Biochemist: Which surface of Spore-associated protein A, from Streptomycetaceae, does this nanobody cover?

The target sequence is MTAGLLFVSASAAGAVGYGLCGSGHQLVDSAPIGSLGTAYLTWNAKAGTNCVVVVRKEPGAAVSMNAMIGRDDGVQDVDSGYYTSYAGPVFVNGRGSCIDWGGVIQNQEVNRWNSHCG

The starting nanobody is QLQLVESGGGLVQAGGSMRLSCAASGFISDFAMGWHRQAPGKQRELVAKIAGGTLNYDDSVKGRFTISRDNTKNTVYLQMNSLKVEDTAVYYCAALEWGTFGFIDYWGQGTQVTVSS

Computed backbone of the complex, before any changes:
């Protein structure tokens, strides 16, 4: 008996935290938030959804963070709070739209406007 | 609170041109600036948006309309060429700010554009 050794592979998405967007979401862009972390943008072609997760480079004591995504018609999703490792996931149905996305960690931010139209 | 005032609307013949202006009460360099329109009986829709180094145009106006801004004058423009009857609407200037708890939008009062056939 092989003593119950089961190896469960972690995906690259799980290792960098954008796996929180769920299965079917693939990484399509990322943007550094100063030296403090990264905003990740994903896309699920089946669902027609974009998702953002903001992930700290160094998890630790809770700090102010947000993850933000929006469409030109005013539809948006935001996760804002005090977090130890990540903000998000946040979602918008992005099929056929340009999106605005990004996030904040402490006093550092990143914004991407008129992005990923389609 | 940022205030936006549109001007330049009016009556124009189809095929003509018109330029709209939007004067802002403060610095606009950090805002995404845009023009929206609302035709009778329709939802308000984006016409053009200028943000950072990016531009976004509705497909129905591509090649005919040009958005531009002058940050030193806190003014945004919409140059409208080859106007069609379908372009008849109230045109609104909008500004979009990145807020801690979501996007914050600011709207002008609107200016009527009427395109006669």
């Amino acid at each position: 008996m092989t003593a119950g050794l089961l190896f469960v592979s972690a995906s690259a998405a799980g290792a960098v935290g954008y796996g929180l967007c769920g299965s079917g979401h693939q990484l399509v862009d990322s943007a550094p938030i100063g030296s403090l972390g990264t905003a990740y943008l994903t896309w699920n072609a089946k669902a027609g959804t974009n998702c953002v997760v903001v992930v700290r480079k160094e998890p630790g004591a809770a700090v102010s963070m947000n993850a933000m995504i929006g469409r030109d018609d005013g539809v948006q999703d935001v996760d804002s709070g005090y977090y130890t490792s990540y903000a998000g996931p946040v979602f918008v149905n992005g099929r056929g739209s340009c999106i605005d996305w990004g996030g904040v960690i402490q006093n550092q931010e990143v914004n991407r406007w008129n992005s990923h139209c389609g | 609170q940022l205030q936006l005032v549109e001007s330049g609307g009016g009556l124009v013949q189809a095929g003509g041109s018109m330029r709209l202006s939007c004067a802002a009460s403060g610095f606009i360099s950090d805002f995404a600036m845009g023009w929206h329109r609302q035709a009778p009986g329709k939802q308000r829709e984006l016409v053009a948006k200028i943000a950072g180094g990016t531009l976004n145009y509705d497909d129905s106006v591509k090649g005919r309309f040009t958005i531009s801004r002058d940050n030193t004058k806190n003014t945004v423009y919409l140059q409208m060429n080859s106007l069609k009857v379908e372009d008849t609407a109230v045109y609104y200037c909008a500004a979009l700010e990145w807020g801690t708890f979501g996007f914050i939008d600011y709207w002008g009062q609107g200016t009527q554009v009427t395109v006669s056939s």

Structural biologist: It covers a face of strands and their adjoining loops. With each chain numbered sequentially, not by an antibody scheme, the binder's W98 and F103 in CDR3 lie around the target's M68 and W113. CDR2 meets the target's N114, and its K49 forms salt bridges with the target's D72 and D100. All structures and binding outcomes here are predictions, untested by experiment.

Biochemist: The starting design is our reference, then. What does W98S do in the first round?

Structural biologist: Predicted binding is greatly reduced. The binder's tryptophan lies against the target's M68, W101, G102, N111 and W113, and with serine there is no reliably modelled complex. Such a small polar side chain probably leaves that broad patch uncovered.

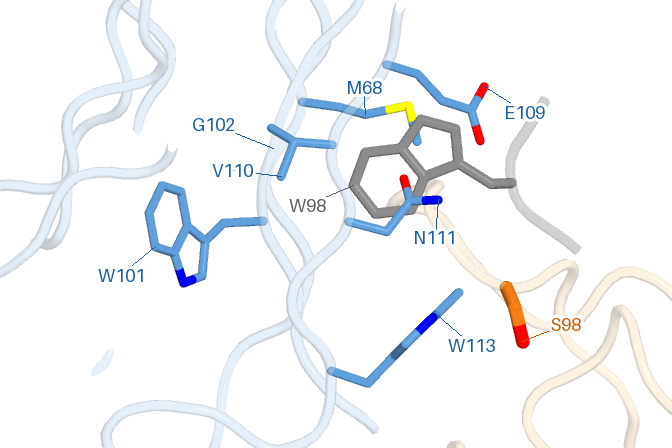
W98S laid onto the reference pose near target M68, N111 and W113, with the old side chain gray, the new one orange and target residues blue. The close-ups each come from a single predicted structure, whose polar contacts are dashed; the text follows the consensus of the predictions, so the two can differ.

Biochemist: How about N56V, in CDR2?

Structural biologist: That variant is predicted to bind much worse. The asparagine hydrogen-bonds to the target's D72 and rests against C98 and N114. Valine's side chain cannot make that bond, which may be why the nanobody's placement becomes uncertain.

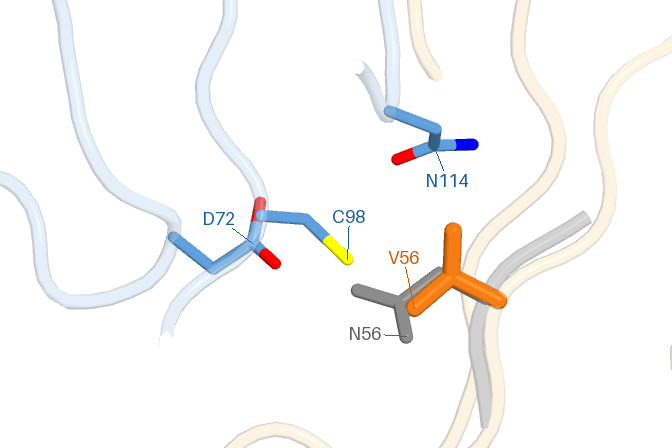
N56V laid onto the reference pose, beside target D72, C98 and N114.

Biochemist: What happens with A51D+F103M?

Structural biologist: Predicted binding is sharply reduced. The binder's A51, in CDR2, touches the target's W113, while F103 spreads over target residues including M68, G70, Q76 and W113. The variant has no dependable pose. Burying a charge beside tryptophan could be costly, as could losing the flat ring, but this round cannot separate them.

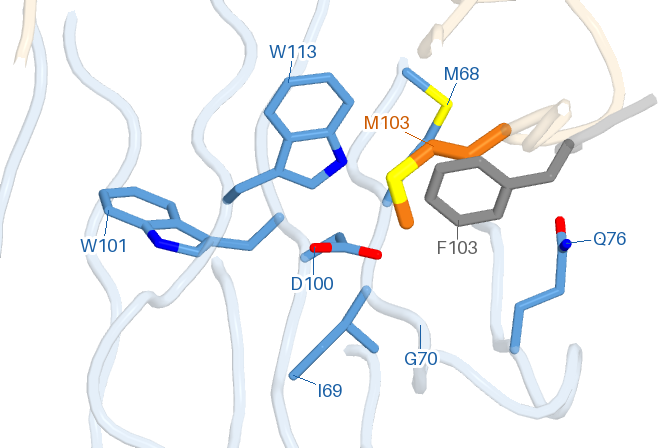
F103M among target M68, G70, Q76 and W113.

Biochemist: And T54R+T100R?

Structural biologist: The pair is predicted to bind worse. In the reference, T54 in CDR2 hydrogen-bonds to the target's N114, and T100 in CDR3 makes backbone hydrogen bonds with the target's N66 and S80. Long, charged arginines may fit poorly where compact threonines sit, though the new complex is too uncertain to blame either.

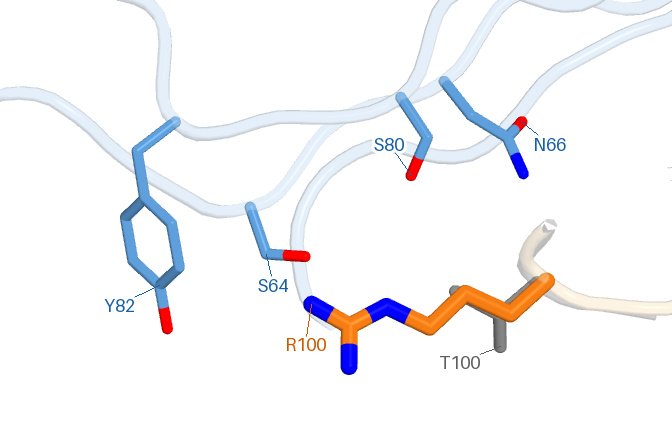
T100R near target N66, S80 and Y82.

Biochemist: What does A51G+T54V give?

Structural biologist: A large reduction in predicted binding, with no trustworthy pose. Glycine removes the methyl group touching the target's W113. Valine keeps threonine's shape but lacks a hydroxyl to offer the target's N114. From this round alone, either could be responsible.

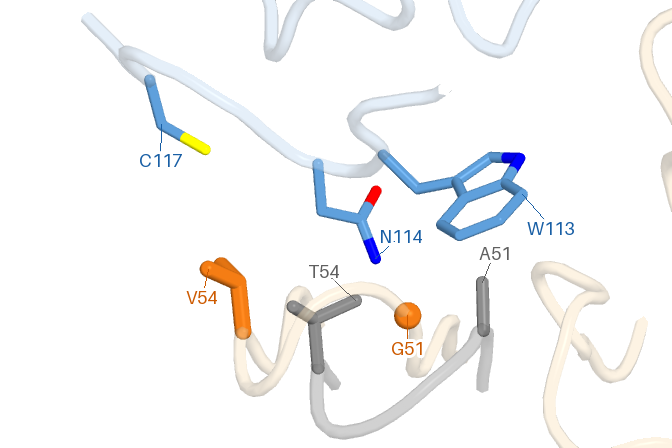
A51G+T54V beside target W113, N114 and C117.

Biochemist: How does A51R+T100L fare?

Structural biologist: It is predicted to bind far worse, and its position on the target is unresolved. Arginine may crowd the target's W113 where alanine fits. Leucine can still make backbone bonds like those to the target's N66 and S80, but it might shift the loop, so neither mutation is cleared.

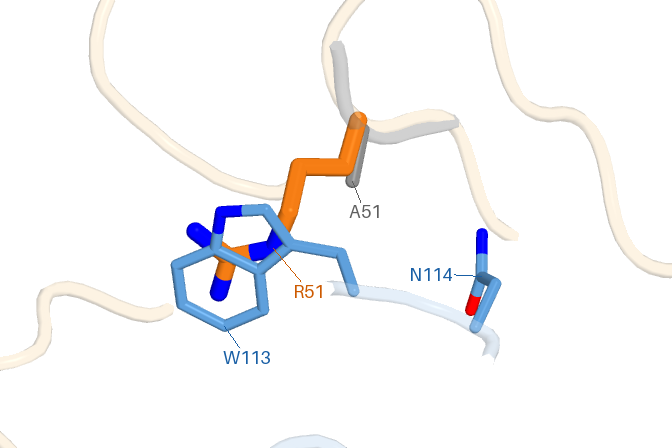
A51R laid onto the reference pose, next to target W113 and N114.

Biochemist: What about L96R, in CDR3?

Structural biologist: Predicted binding is improved, and this becomes the reference. Leucine simply leans on the target's W113. Arginine keeps that contact while adding a salt bridge to the target's D100 and a hydrogen bond to the backbone of R71. Its hydrocarbon stem and charged tip seem well suited to an aromatic ring beside an acid. That apparently outweighs the binder's K49 losing a backbone bond with target N114, and its N56 losing the bond to target D72 and contact with C98.

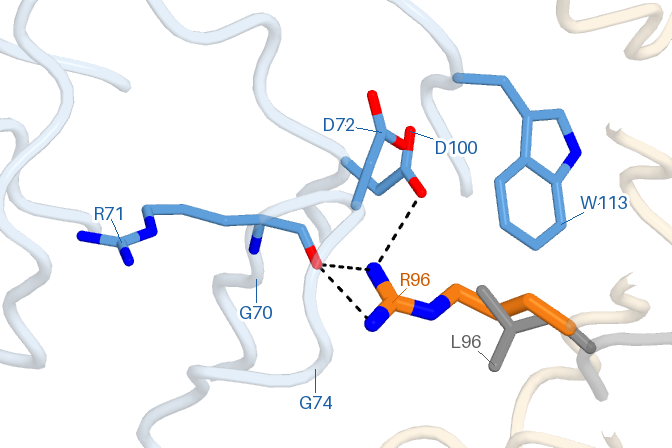
L96R with target R71, D72, D100 and W113.

Biochemist: With R96 carried forward, what does F103L do?

Structural biologist: Predicted binding is essentially unchanged, so the reference keeps F103. Leucine retains the backbone hydrogen bond with the target's Q76 but gives up the ring's close packing against M68, W113 and their neighbours. The contacts don't explain why that costs so little.

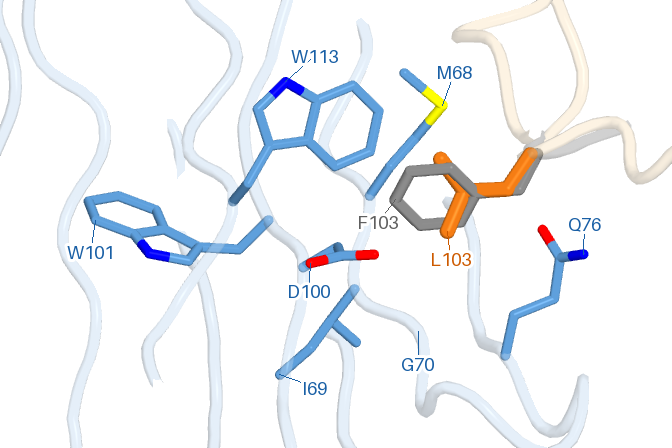
F103L among target M68, Q76, D100 and W113.

Biochemist: And A51G by itself?

Structural biologist: This one is predicted to bind better, and it joins R96 in the reference. Alanine presses against the target's W113, whereas glycine only grazes W113 and N114. Meanwhile the binder's T54 settles against N114, and K49 exchanges its hydrogen bond to that residue for a backbone one. Removing the methyl may let CDR2 seat more closely. It also points to T54V as the trouble in the earlier pair, although that variant lacks R96.

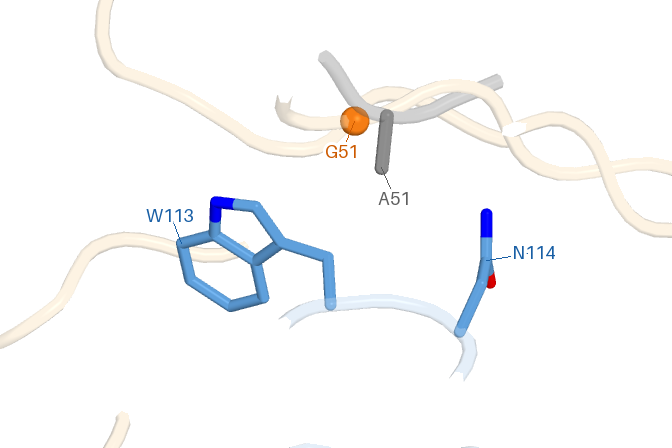
A51G beside target W113 and N114.

Biochemist: What comes of G51R+G102Y?

Structural biologist: Predicted binding is greatly reduced, and no convincing complex emerges. Both binder glycines skim the target, G51 at W113 and N114, and G102, in CDR3, at M68, Q76 and V78. Either site may lack room for a large side chain.

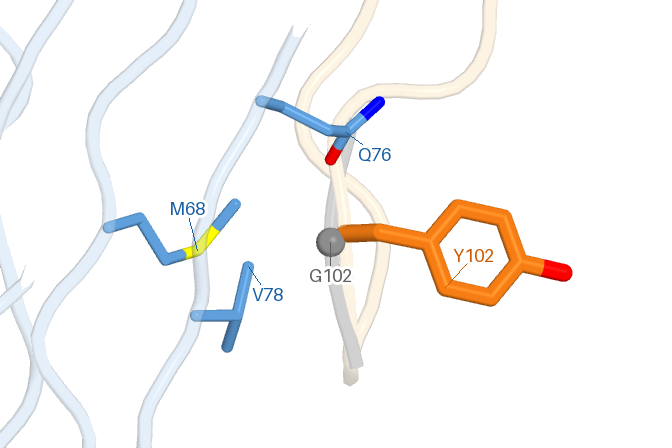
The binder's G102Y near target M68, Q76 and V78.

Biochemist: What if the binder's only mutation is G102F?

Structural biologist: It is predicted to bind much worse. Like glycine, phenylalanine merely brushes the target's M68, Q76 and V78, so the ring gains no real packing, and the binder's K49 loses its backbone bond with target N114. Perhaps the loop needs a backbone shape that glycine adopts easily, but the local contacts don't establish that.

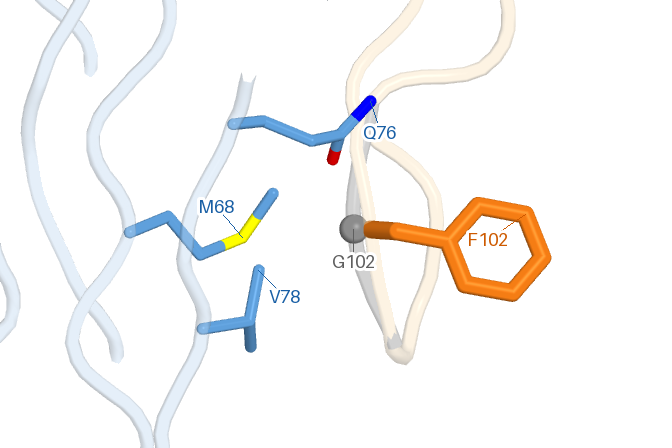
The binder's G102F near target M68, Q76 and V78.

Biochemist: How does T54R do alone?

Structural biologist: Predicted binding is reduced. Threonine both hydrogen-bonds to the target's N114 and nestles against it. Arginine bonds to that residue's backbone instead and loses the packing, suggesting that a short polar side chain matches this spot better.

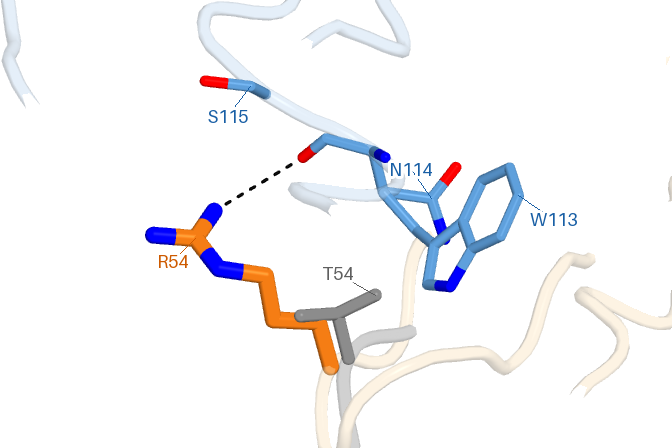
T54R with target W113, N114 and S115.

Biochemist: What about W98F+G99T, in CDR3?

Structural biologist: Predicted binding is improved, and both mutations enter the reference. Phenylalanine gives up tryptophan's hydrogen bond to the target's N111 and its contact with W101. It still lies on the target's M68, G102, N111 and W113, and now also meets G103, V104, E109 and V110. Binder position 99 stays peripheral, with threonine just brushing target M68.

Elsewhere, the binder's T100 gains contact with target V104 and its F103 with target W101, while K49 packs less against target D72. The smaller ring may let the loop lie more snugly across the strands, or threonine may shape it, so the credit belongs to the pair.

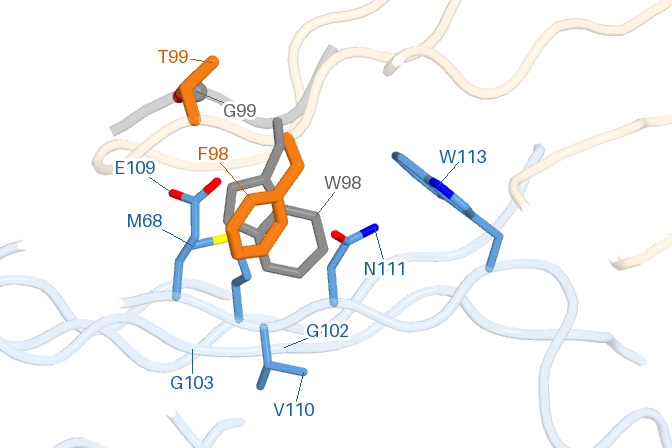
W98F+G99T against target M68, G103, E109, N111 and W113.

Biochemist: On that background, what does G51M do?

Structural biologist: The variant is predicted to bind far worse. Methionine makes firmer contact with the target's W113 than glycine does, but the target's N114 loses its backbone bond with binder K49, along with its hydrogen bond and packing with T54. Bulk here probably props CDR2 away from the target, consistent with glycine outperforming alanine and with the poor results for pairs containing aspartate or arginine at 51.

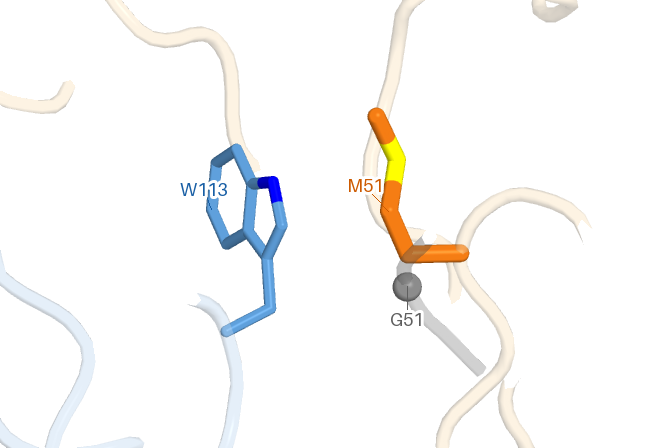
G51M beside target W113.

Biochemist: And T54Y?

Structural biologist: Predicted binding is strongly reduced. Tyrosine still rests against the target's N114, but its hydrogen bond goes to the backbone, as arginine's does. The binder's K49 trades its backbone bond with N114 for another hydrogen bond to that residue, and N56 loses contact with target C98. The large ring seems to disturb the fit of neighbouring CDR2 residues.

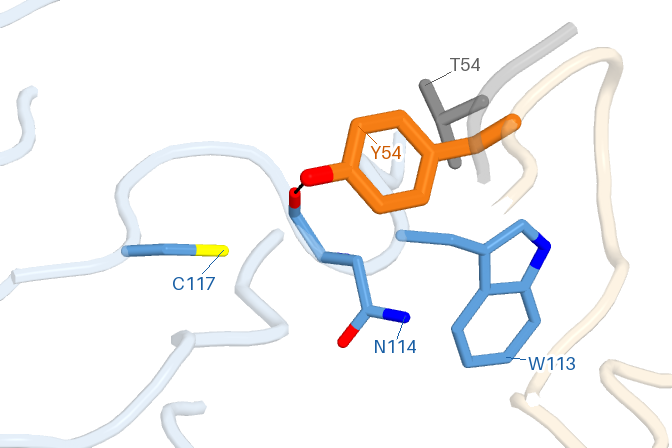
T54Y with target W113, N114 and C117.

Biochemist: What does L55T do, next door?

Structural biologist: It leaves predicted binding about the same, so L55 stays. Both side chains make only glancing contact with the target's N114, which may explain the tolerance, although the binder's T54 does lose its packing there.

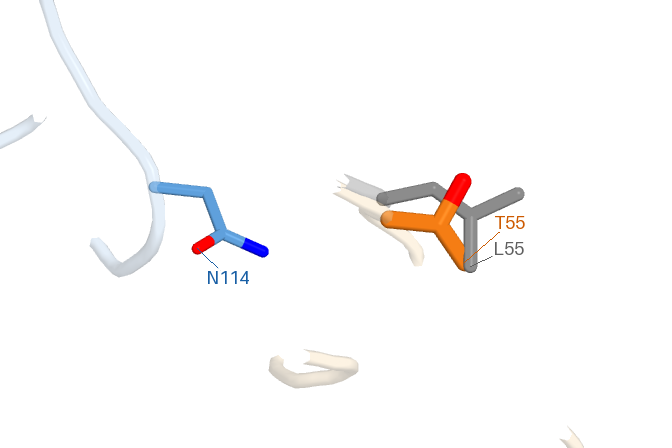
L55T near target N114.

Biochemist: Which design ranks highest overall?

Structural biologist: The one carrying A51G+L96R+W98F+G99T. It is predicted to bind far better than the starting nanobody, with a confidently modelled interface.

Its sequence is QLQLVESGGGLVQAGGSMRLSCAASGFISDFAMGWHRQAPGKQRELVAKIGGGTLNYDDSVKGRFTISRDNTKNTVYLQMNSLKVEDTAVYYCAAREFTTFGFIDYWGQGTQVTVSS

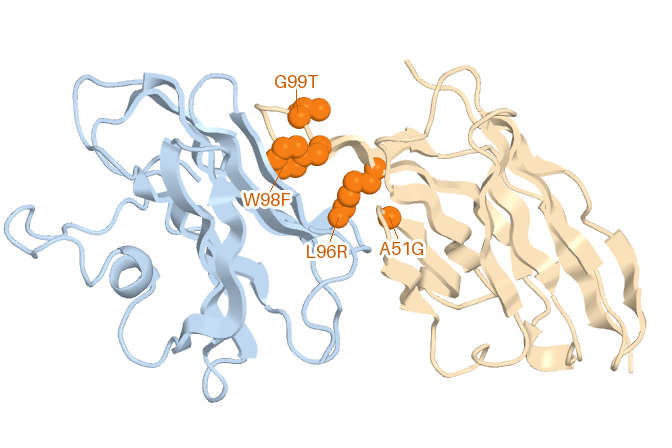
The whole final complex, with the target pale blue, the binder pale orange and the side chains that differ from the start as orange spheres.

Biochemist: So what does this target want from a binder?

Structural biologist: The predictions favor hydrophobic cover over the target's M68 and W113, with positive charge beside its D72 and D100. In the binder, that means an aromatic ring at 98, best as phenylalanine together with T99, and phenylalanine at 103, where leucine is tolerated. K49 and R96 supply the salt bridges, while A32 in CDR1 rests on target W113 and the framework's H36 and L46 meet target D72.

Around the target's N114, they favor a compact, polar CDR2, with glycine at 51, threonine at 54 and asparagine at 56. They argue against serine at binder position 98, valine at 56, and bulky side chains at 51, 54 or 102, even where the extra bulk makes a contact of its own.